# Side-chain swaps in a minibinder against a TlpA family reductase

The target is a TlpA family protein disulfide reductase from Saccharicrinis aurantiacus: MKICFSIIFTVFFCVSMESQTIRDFSATSLDNNTVTFSSLKGEGLTVLDFWASWCKPCLKSMPYIEGIYTKYKDQGVSVVGVNTDGPRSQSKVKPIIKSLNIHYPIILDMNNNLMNDLNVLSLPTLLIVDKNNKVIYRHEGFVKGDEKRIEEELEKYL

The starting design is a 73-residue minibinder: EDYEYYYKKIDLEEDPDNKEYIFFFFDKNGNLAEYAFYEEKTDIYEYIYMKDGEFVGSEKSKEFPKNTKEIDQ

This is the structural model for those sequences.
Amino acid sequence: MKICFSIIFTVFFCVSMESQTIRDFSATSLDNNTVTFSSLKGEGLTVLDFWASWCKPCLKSMPYIEGIYTKYKDQGVSVVGVNTDGPRSQSKVKPIIKSLNIHYPIILDMNNNLMNDLNVLSLPTLLIVDKNNKVIYRHEGFVKGDEKRIEEELEKYL
Amino acid sequence: EDYEYYYKKIDLEEDPDNKEYIFFFFDKNGNLAEYAFYEEKTDIYEYIYMKDGEFVGSEKSKEFPKNTKEIDQ
Repeated sequence: MKICFSIIFTVFFCVSMESQTIRDFSATSLDNNTVTFSSLKGEGLTVLDFWASWCKPCLKSMPYIEGIYTKYKDQGVSVVGVNTDGPRSQSKVKPIIKSLNIHYPIILDMNNNLMNDLNVLSLPTLLIVDKNNKVIYRHEGFVKGDEKRIEEELEKYL
Repeated sequence: EDYEYYYKKIDLEEDPDNKEYIFFFFDKNGNLAEYAFYEEKTDIYEYIYMKDGEFVGSEKSKEFPKNTKEIDQ
């Protein structure tokens, strides 16, 4: 999305923010395999959900993100969880994923490089990425009902 | 069986002076029925209730469910 700065006299201006394009990257999966973003992305849309084991609102949102994965996976949508736990809390990640019955792939961002590169400033943050690797939607935080807004955004671009 | 739920306990290990846990409660079929965030300093559980994989409610309570058994992860 572009934010256009246009000052037309004193009445209107348009803020255009250029959408971020994600360059391909390598990451470690929860199963300790090296994967690339190109191998994880969907044919149409990809959802990236940034979370941590200590993040209560993240853990509240993840069952809804699983619901989105289940609903849209056959419609060209991929979902990838990006875990941002550091080394001290890393051992909590797999038990939480199993207990919440999460089926979408999880990648590890232990040094927060991906979080920083994509300007993720808080948790949870959900990004929708199009087939050209452009970030077309950012959702910061989570409250009940936000999952419907996220689904509406996906539906715009299916 | 005498137990209504089976649970797993995860120690977050974030603050040695204020222990925090996540509890996951499973029904007899192994489905997640609820989970809870617990903090030692408040002695309060925040429960997140689930039904058929969906959130149906939450509450804060000092009570831990009776008739439960801890299971290994």

The site is largely helical. One stretch of the target presents K56, L59, K60, P63 and Y64, another presents K92, P95, I96, S99 and L100, and loops add S53, W54 and K144. The binder meets this mix of nonpolar surface and lysines mainly with side chains from its five strands.

All structures and outcomes described here come from computation, not measurement. Each step makes one or two swaps in the best design so far and is compared with it.

## 1. F37Y and M50L

Binder F37, in strand 3, lies against target K56, L59 and K60, while M50, in strand 4, rests on target P63. The two swaps likely make the binder far looser.

Y37 loses target K60, and L50 makes no lasting contact. The added hydroxyl may fit poorly, or leucine may lack methionine's reach; the effects cannot be separated.

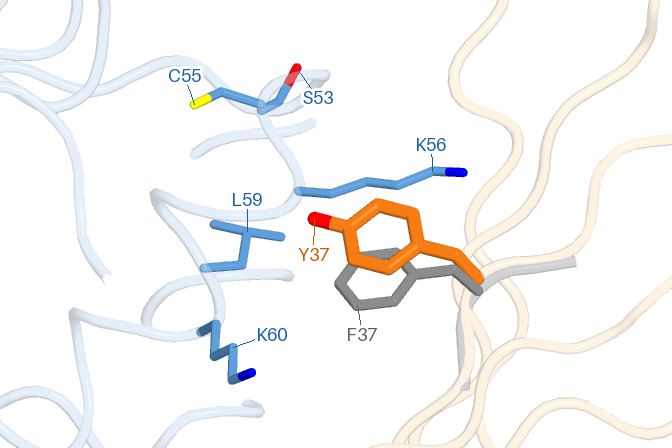
F37Y with target S53, C55, K56, L59 and K60, showing the old side chain in gray, the new one in orange and target residues in blue. The close-ups each come from a single predicted structure, whose polar contacts are dashed; the text counts only contacts that most of the models share.

## 2. E46M and Q73Y

Binder E46, in strand 4, forms a salt bridge with target K60, and the terminal Q73 grazes target P95. The variant is predicted to bind less strongly than the starting design.

Y73 gains packing against target P95 and a hydrogen bond to S99, but M46 leaves the interface and binder F37 loses target K60. Removing the charge pair plausibly costs more than the terminus gains.

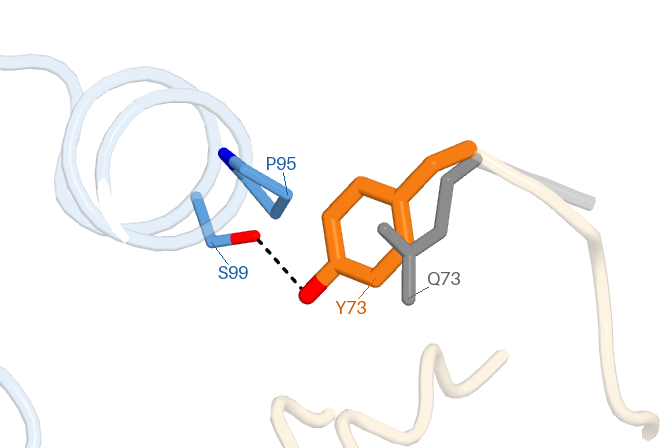
Q73Y with target P95 and S99.

## 3. Y35W and E46N

Binder Y35, in strand 3, touches target L100 and hydrogen-bonds to the backbone of target L59. Binder E46 pairs with target K60. For modelled binding, these swaps are very harmful.

The variant cannot be placed reliably on the target, so its contacts are unknown. A bulkier ring and a lost negative charge are both possible causes.

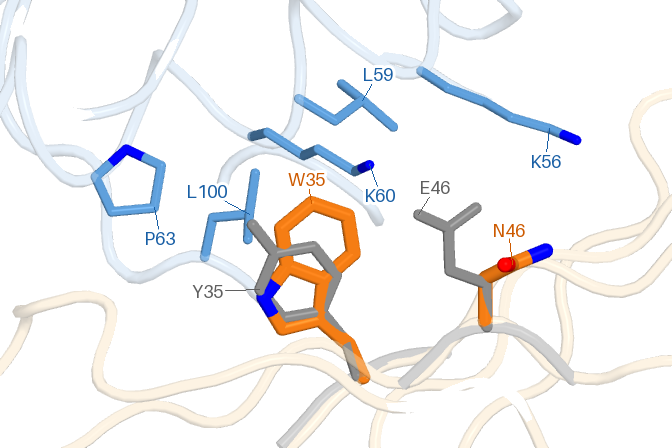
Y35W and E46N with target K56, L59, K60, P63 and L100.

## 4. I48Y

Binder I48, in strand 4, sits against target K60. In predicted binding, I48Y underperforms the starting design.

Y48 still touches that lysine, but binder F37 and E46 both lose it, and Y35 loses target L100. The larger ring appears to unsettle its neighbours, and new packing elsewhere does not compensate.

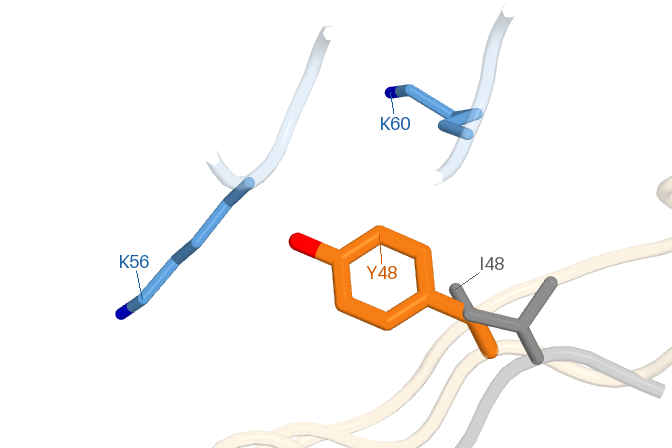
I48Y with target K56 and K60.

## 5. P65A and Q73N

Both positions lie in binder loops: P65 has no lasting target contact, and Q73 only brushes target P95. Together the swaps likely make a tighter binder, and both are carried forward.

Neither new residue holds on to the target, and binder E13 loses its packing against target K92. The contacts do not explain the gain.

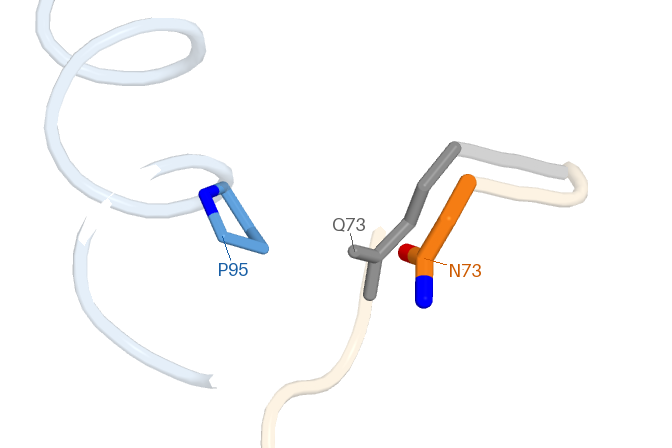
Q73N with target P95.

## 6. F37Y and F55W

Binder F37 covers target K56, L59 and K60, while F55, in strand 5, meets target Y64 and K144. The variant is expected to bind less strongly than the best design so far.

W55 adds contact with target K60 and backbone hydrogen bonds to Y64 and K144. Y37 hydrogen-bonds to the target K56 backbone but again loses K60. That recurring loss suggests position 37 prefers phenylalanine, although neither step isolates it.

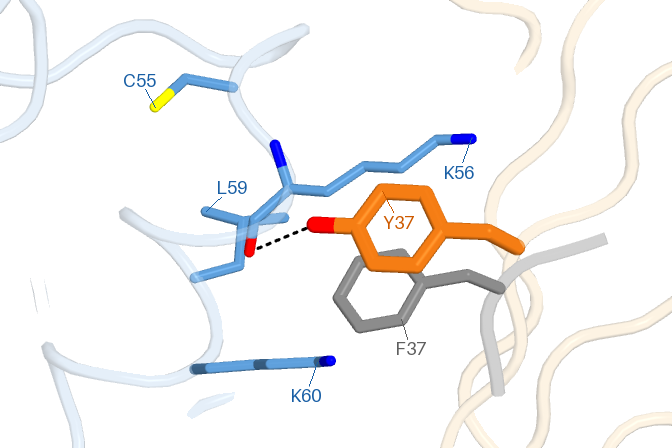
F37Y with target C55, K56, L59 and K60.

## 7. I10W

Binder I10, in strand 1, lies against target K92 and P95. For predicted binding, I10W is very harmful.

W10 touches the same residues, so the contacts give no clear cause. A broad indole may fit this surface less well than a compact, branched side chain.

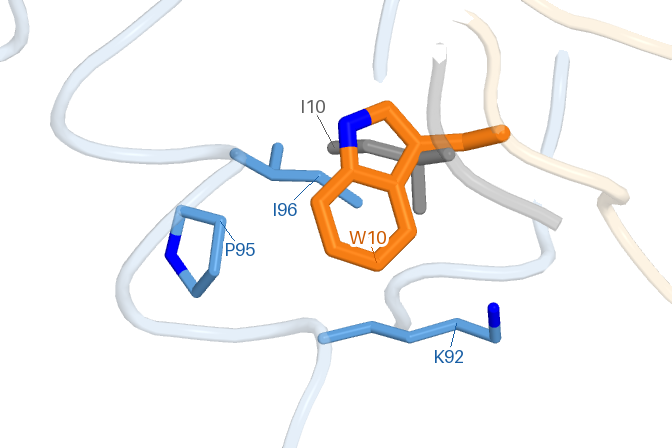
I10W with target K92, P95 and I96.

## 8. E20D and F24Y

In binder strand 2, E20 skims target K56, and F24 nestles against target I96, S99 and L100. The variant's computed binding falls far below that of the best design so far.

No dependable bound arrangement emerges. Burying a hydroxyl among mostly nonpolar groups could be costly, though E20D may contribute.

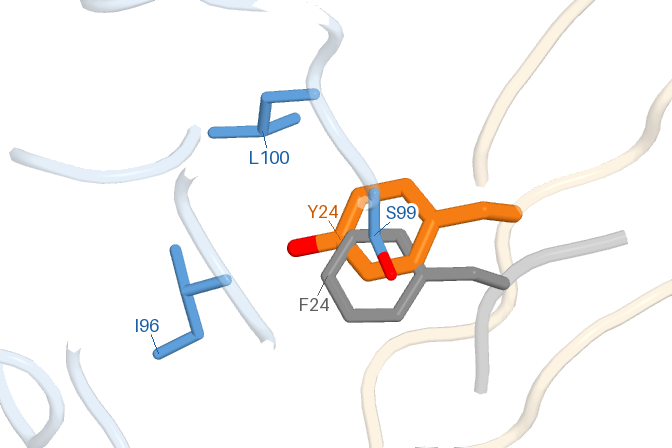
F24Y with target I96, S99 and L100.

## 9. K8R and F26L

Binder K8, in strand 1, sits near the like charge of target K98. F26, in strand 2, rests on target S99. The pair of swaps likely loosens binding greatly.

R8 now presses against target K98 while remaining positive, and L26 hardly reaches target S99. Closer repulsion, reduced packing or both may be responsible.

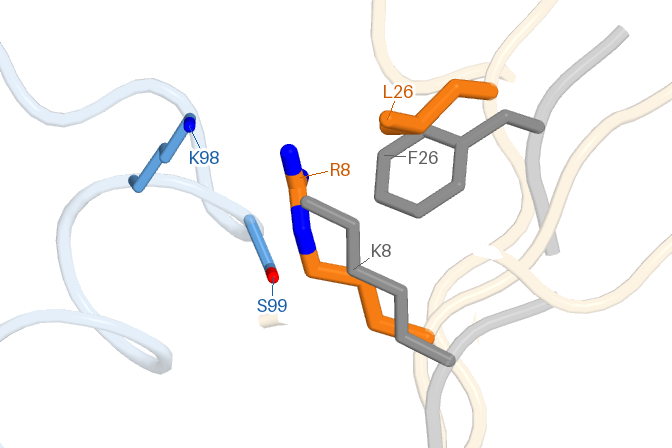
K8R and F26L with target K98 and S99.

## 10. F24Y and F55L

Binder F24 contacts target I96, S99 and L100, and binder F55 contacts target Y64 and K144. The variant is predicted to bind far less strongly than the best design so far.

Its position on the target is uncertain, as in step 8. The shared F24Y is the natural suspect, although it is accompanied by another swap each time.

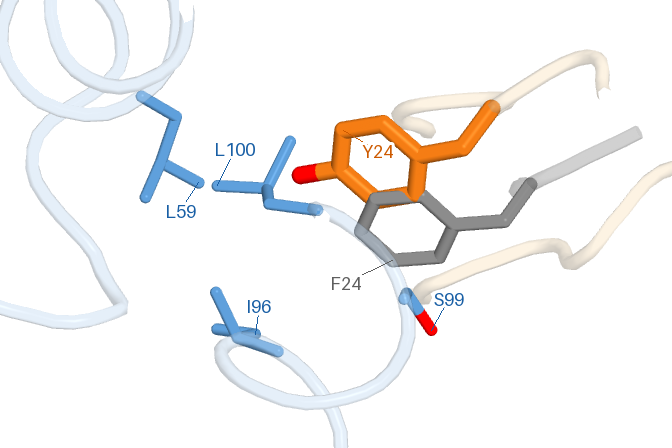
F24Y with target L59, I96, S99 and L100.

## 11. L12F and Y35F

Binder loop residue L12 lightly touches target S53, W54 and K92. Binder Y35 meets target P63 and L100 and hydrogen-bonds to the L59 backbone. For modelled binding, the combination is harmful.

F35 lies against target L59 and L100 without that bond. F12 settles on target S53 and K92, while binder E13 loses its salt bridge to K92 and binder E14 leaves target W54. A disturbed loop is one plausible cause.

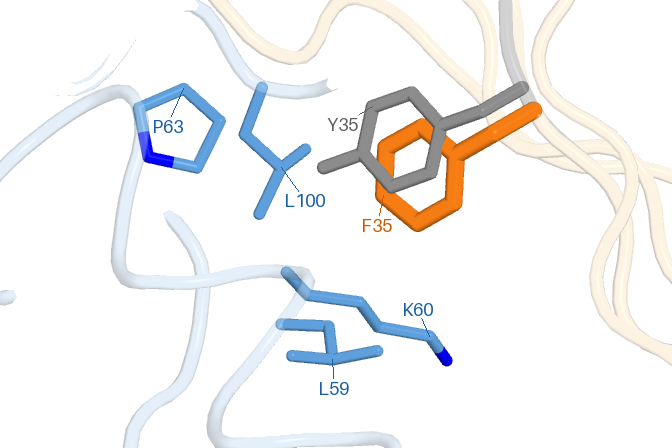
Y35F with target L59, K60, P63 and L100.

## 12. L12E

Here binder L12, with its glancing contacts to target S53, W54 and K92, changes alone. In predicted binding, L12E greatly underperforms the best design so far.

E12 hydrogen-bonds to the target W54 backbone, but binder E13 and E14 lose the same contacts as in step 11. Another carboxylate in an already acidic loop may force it to rearrange.

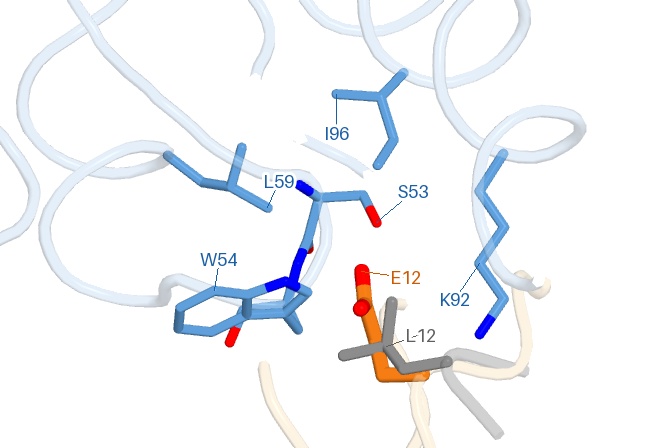
L12E with target S53, W54, L59, K92 and I96.

## 13. E14Y

Binder E14, in the same loop, leans on target W54. E14Y likely makes a looser binder.

Y14 keeps that contact, and binder E46 gains a salt bridge to target K56. Nothing in these contacts accounts for the decline.

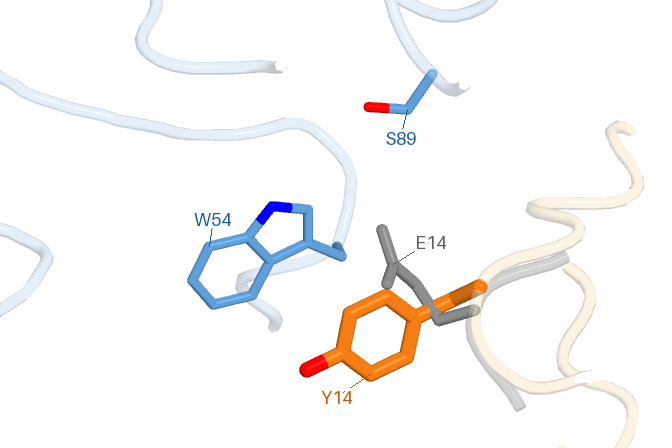
E14Y with target W54 and S89.

## 14. F55E

Binder F55 lays its ring against target Y64 and K144. The F55E variant is predicted to bind more strongly than the best design so far, and the swap is kept.

E55 stays against target Y64 and adds a hydrogen bond to it. That bond, perhaps helped by a negative charge near a lysine-rich surface, may explain the gain. It comes despite the loss of binder E13's salt bridge and binder Y35's hydrogen bond.

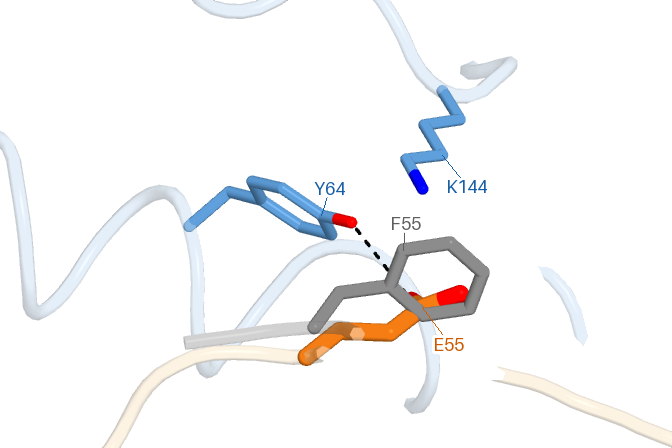
F55E with target Y64 and K144.

## 15. L32S

Binder L32, in a loop, makes nonpolar contact with target L100. For computed binding, L32S is very harmful.

S32 only skims target S99 and N101. Binder F24 also loses target I96, Y35 loses target L100, and E55 trades its hydrogen bond to target Y64 for contacts with K144. The leucine probably supports a hydrophobic cluster that small, polar serine cannot maintain.

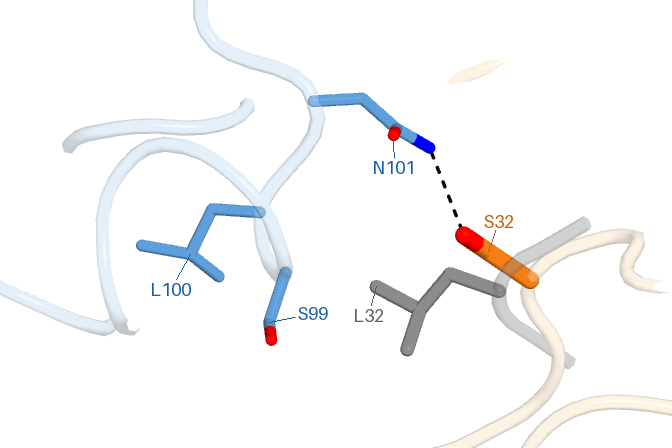
L32S with target S99, L100 and N101.

## 16. E34M and D72P

Neither binder E34, in strand 3, nor D72, in the terminal loop, contacts the target consistently. The variant's predicted binding outperforms the best design so far, and both swaps are carried forward.

The new residues also stay off the interface, leaving the gain unexplained by contacts. An effect on the binder's own conformation or charge is possible.

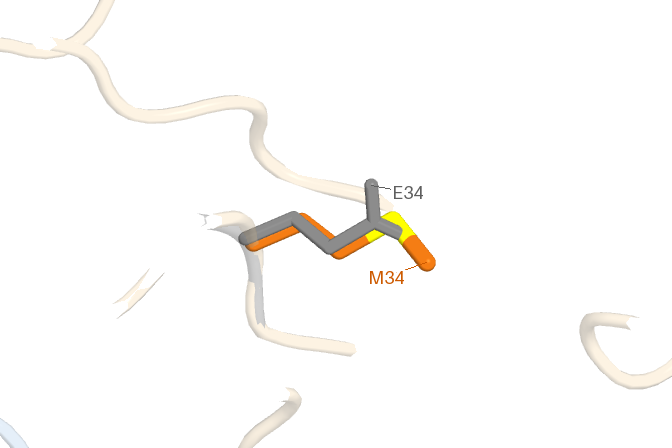
E34M, with no target residue near enough to be drawn.

## 17. E14D and F24L

Binder E14 now just reaches target R88, while F24 remains against target I96, S99 and L100. These swaps likely make the binder far looser.

The bound arrangement is again unreliable, as with each earlier change to F24. Leucine may be too small to replace the flat ring, though E14D cannot be excluded as a cause.

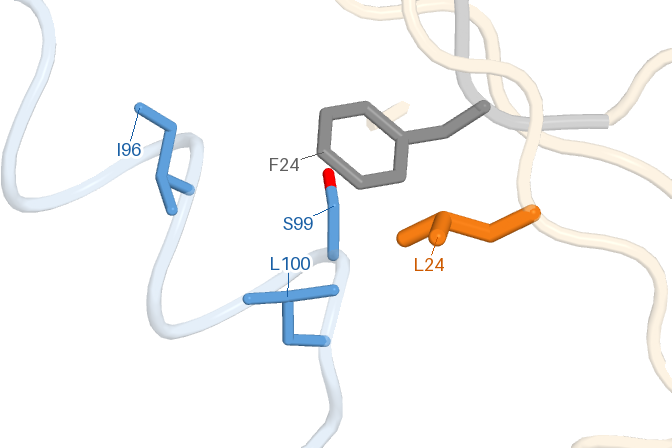
F24L with target I96, S99 and L100.

## 18. Y35F and E55F

Binder Y35 touches target L100, and binder E55 contacts and hydrogen-bonds to target Y64. The variant is expected to bind far less strongly than the best design so far.

F35 meets target L59 and L100. F55 rests against target Y64 and K144, with backbone hydrogen bonds to both, and binder E14 nears the like charge of target D85. Given step 14, losing the glutamate at position 55 probably contributes.

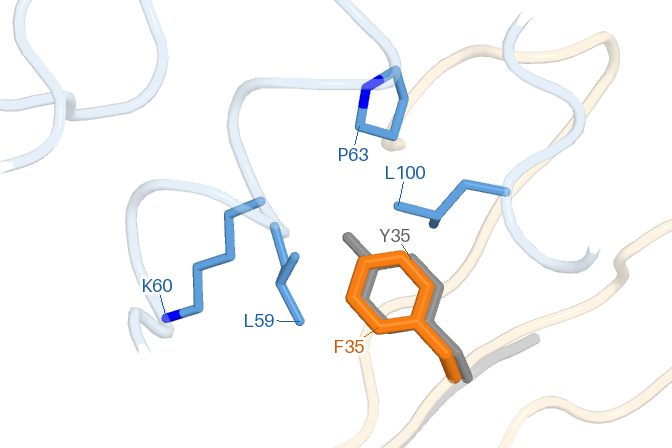
Y35F with target L59, K60, P63 and L100.

## 19. Y35F

Binder Y35, which lies against target L100, now changes alone. For predicted binding, Y35F is essentially inconsequential, and the tyrosine stays.

F35 touches target P63 and L100, so the hydroxyl appears dispensable in this design. This points to E55F as the main liability in step 18.

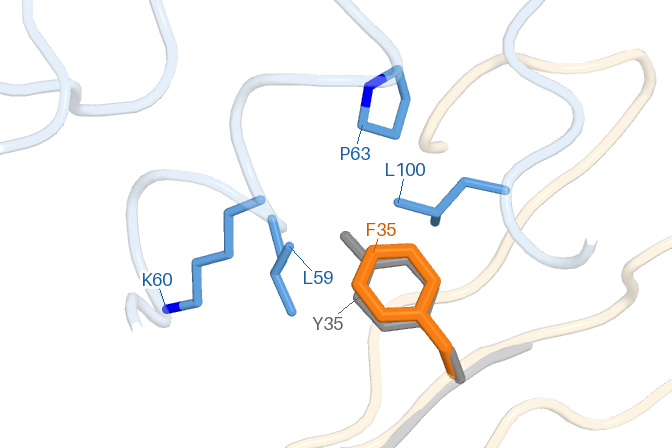
Y35F with target L59, K60, P63 and L100.

## The final design and what the target favors

The overall best design comes from step 16: EDYEYYYKKIDLEEDPDNKEYIFFFFDKNGNLAMYAFYEEKTDIYEYIYMKDGEEVGSEKSKEFAKNTKEIPN

It carries E34M, F55E, P65A, D72P and Q73N. Its interface is modelled with confidence, and it is predicted to bind far better than the starting design.

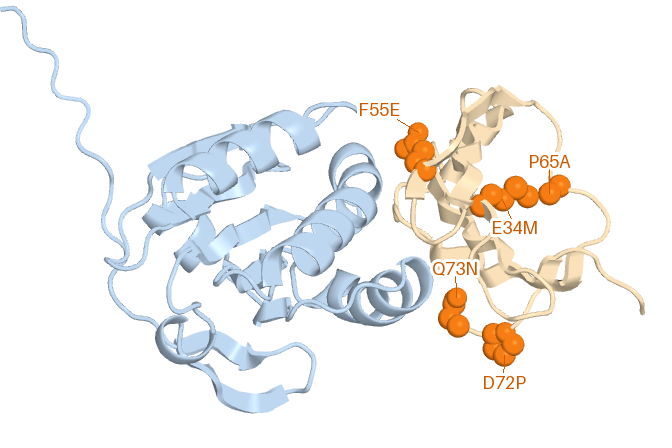
The final complex, with the target in pale blue, the binder in pale orange and side chains that differ from the start as orange spheres.

The predictions favor a nonpolar core on the binder: F24 against target I96, S99 and L100, supported by F26 on target S99 and by L32 and Y35 on target L100. Position 35 accepts tyrosine or phenylalanine. Compact I10 suits target K92 and P95, F37 suits target K56, L59 and K60, and M50 reaches target P63. The preferences at positions 24, 26, 37 and 50 rest on paired swaps and are less certain.

Around that core, the predictions favor glutamates with specific partners: E55 with target Y64 and, on evidence from paired swaps, E46 with target K60. Changes away from the interface can also help, for reasons the contacts do not reveal.

They disfavor large rings at binder positions 10, 14 and 48, an extra acid at 12 and serine at 32, and probably added hydroxyls at 24 and 37. On this target, extra contacts often fail to improve predicted binding when they come at the expense of the existing fit.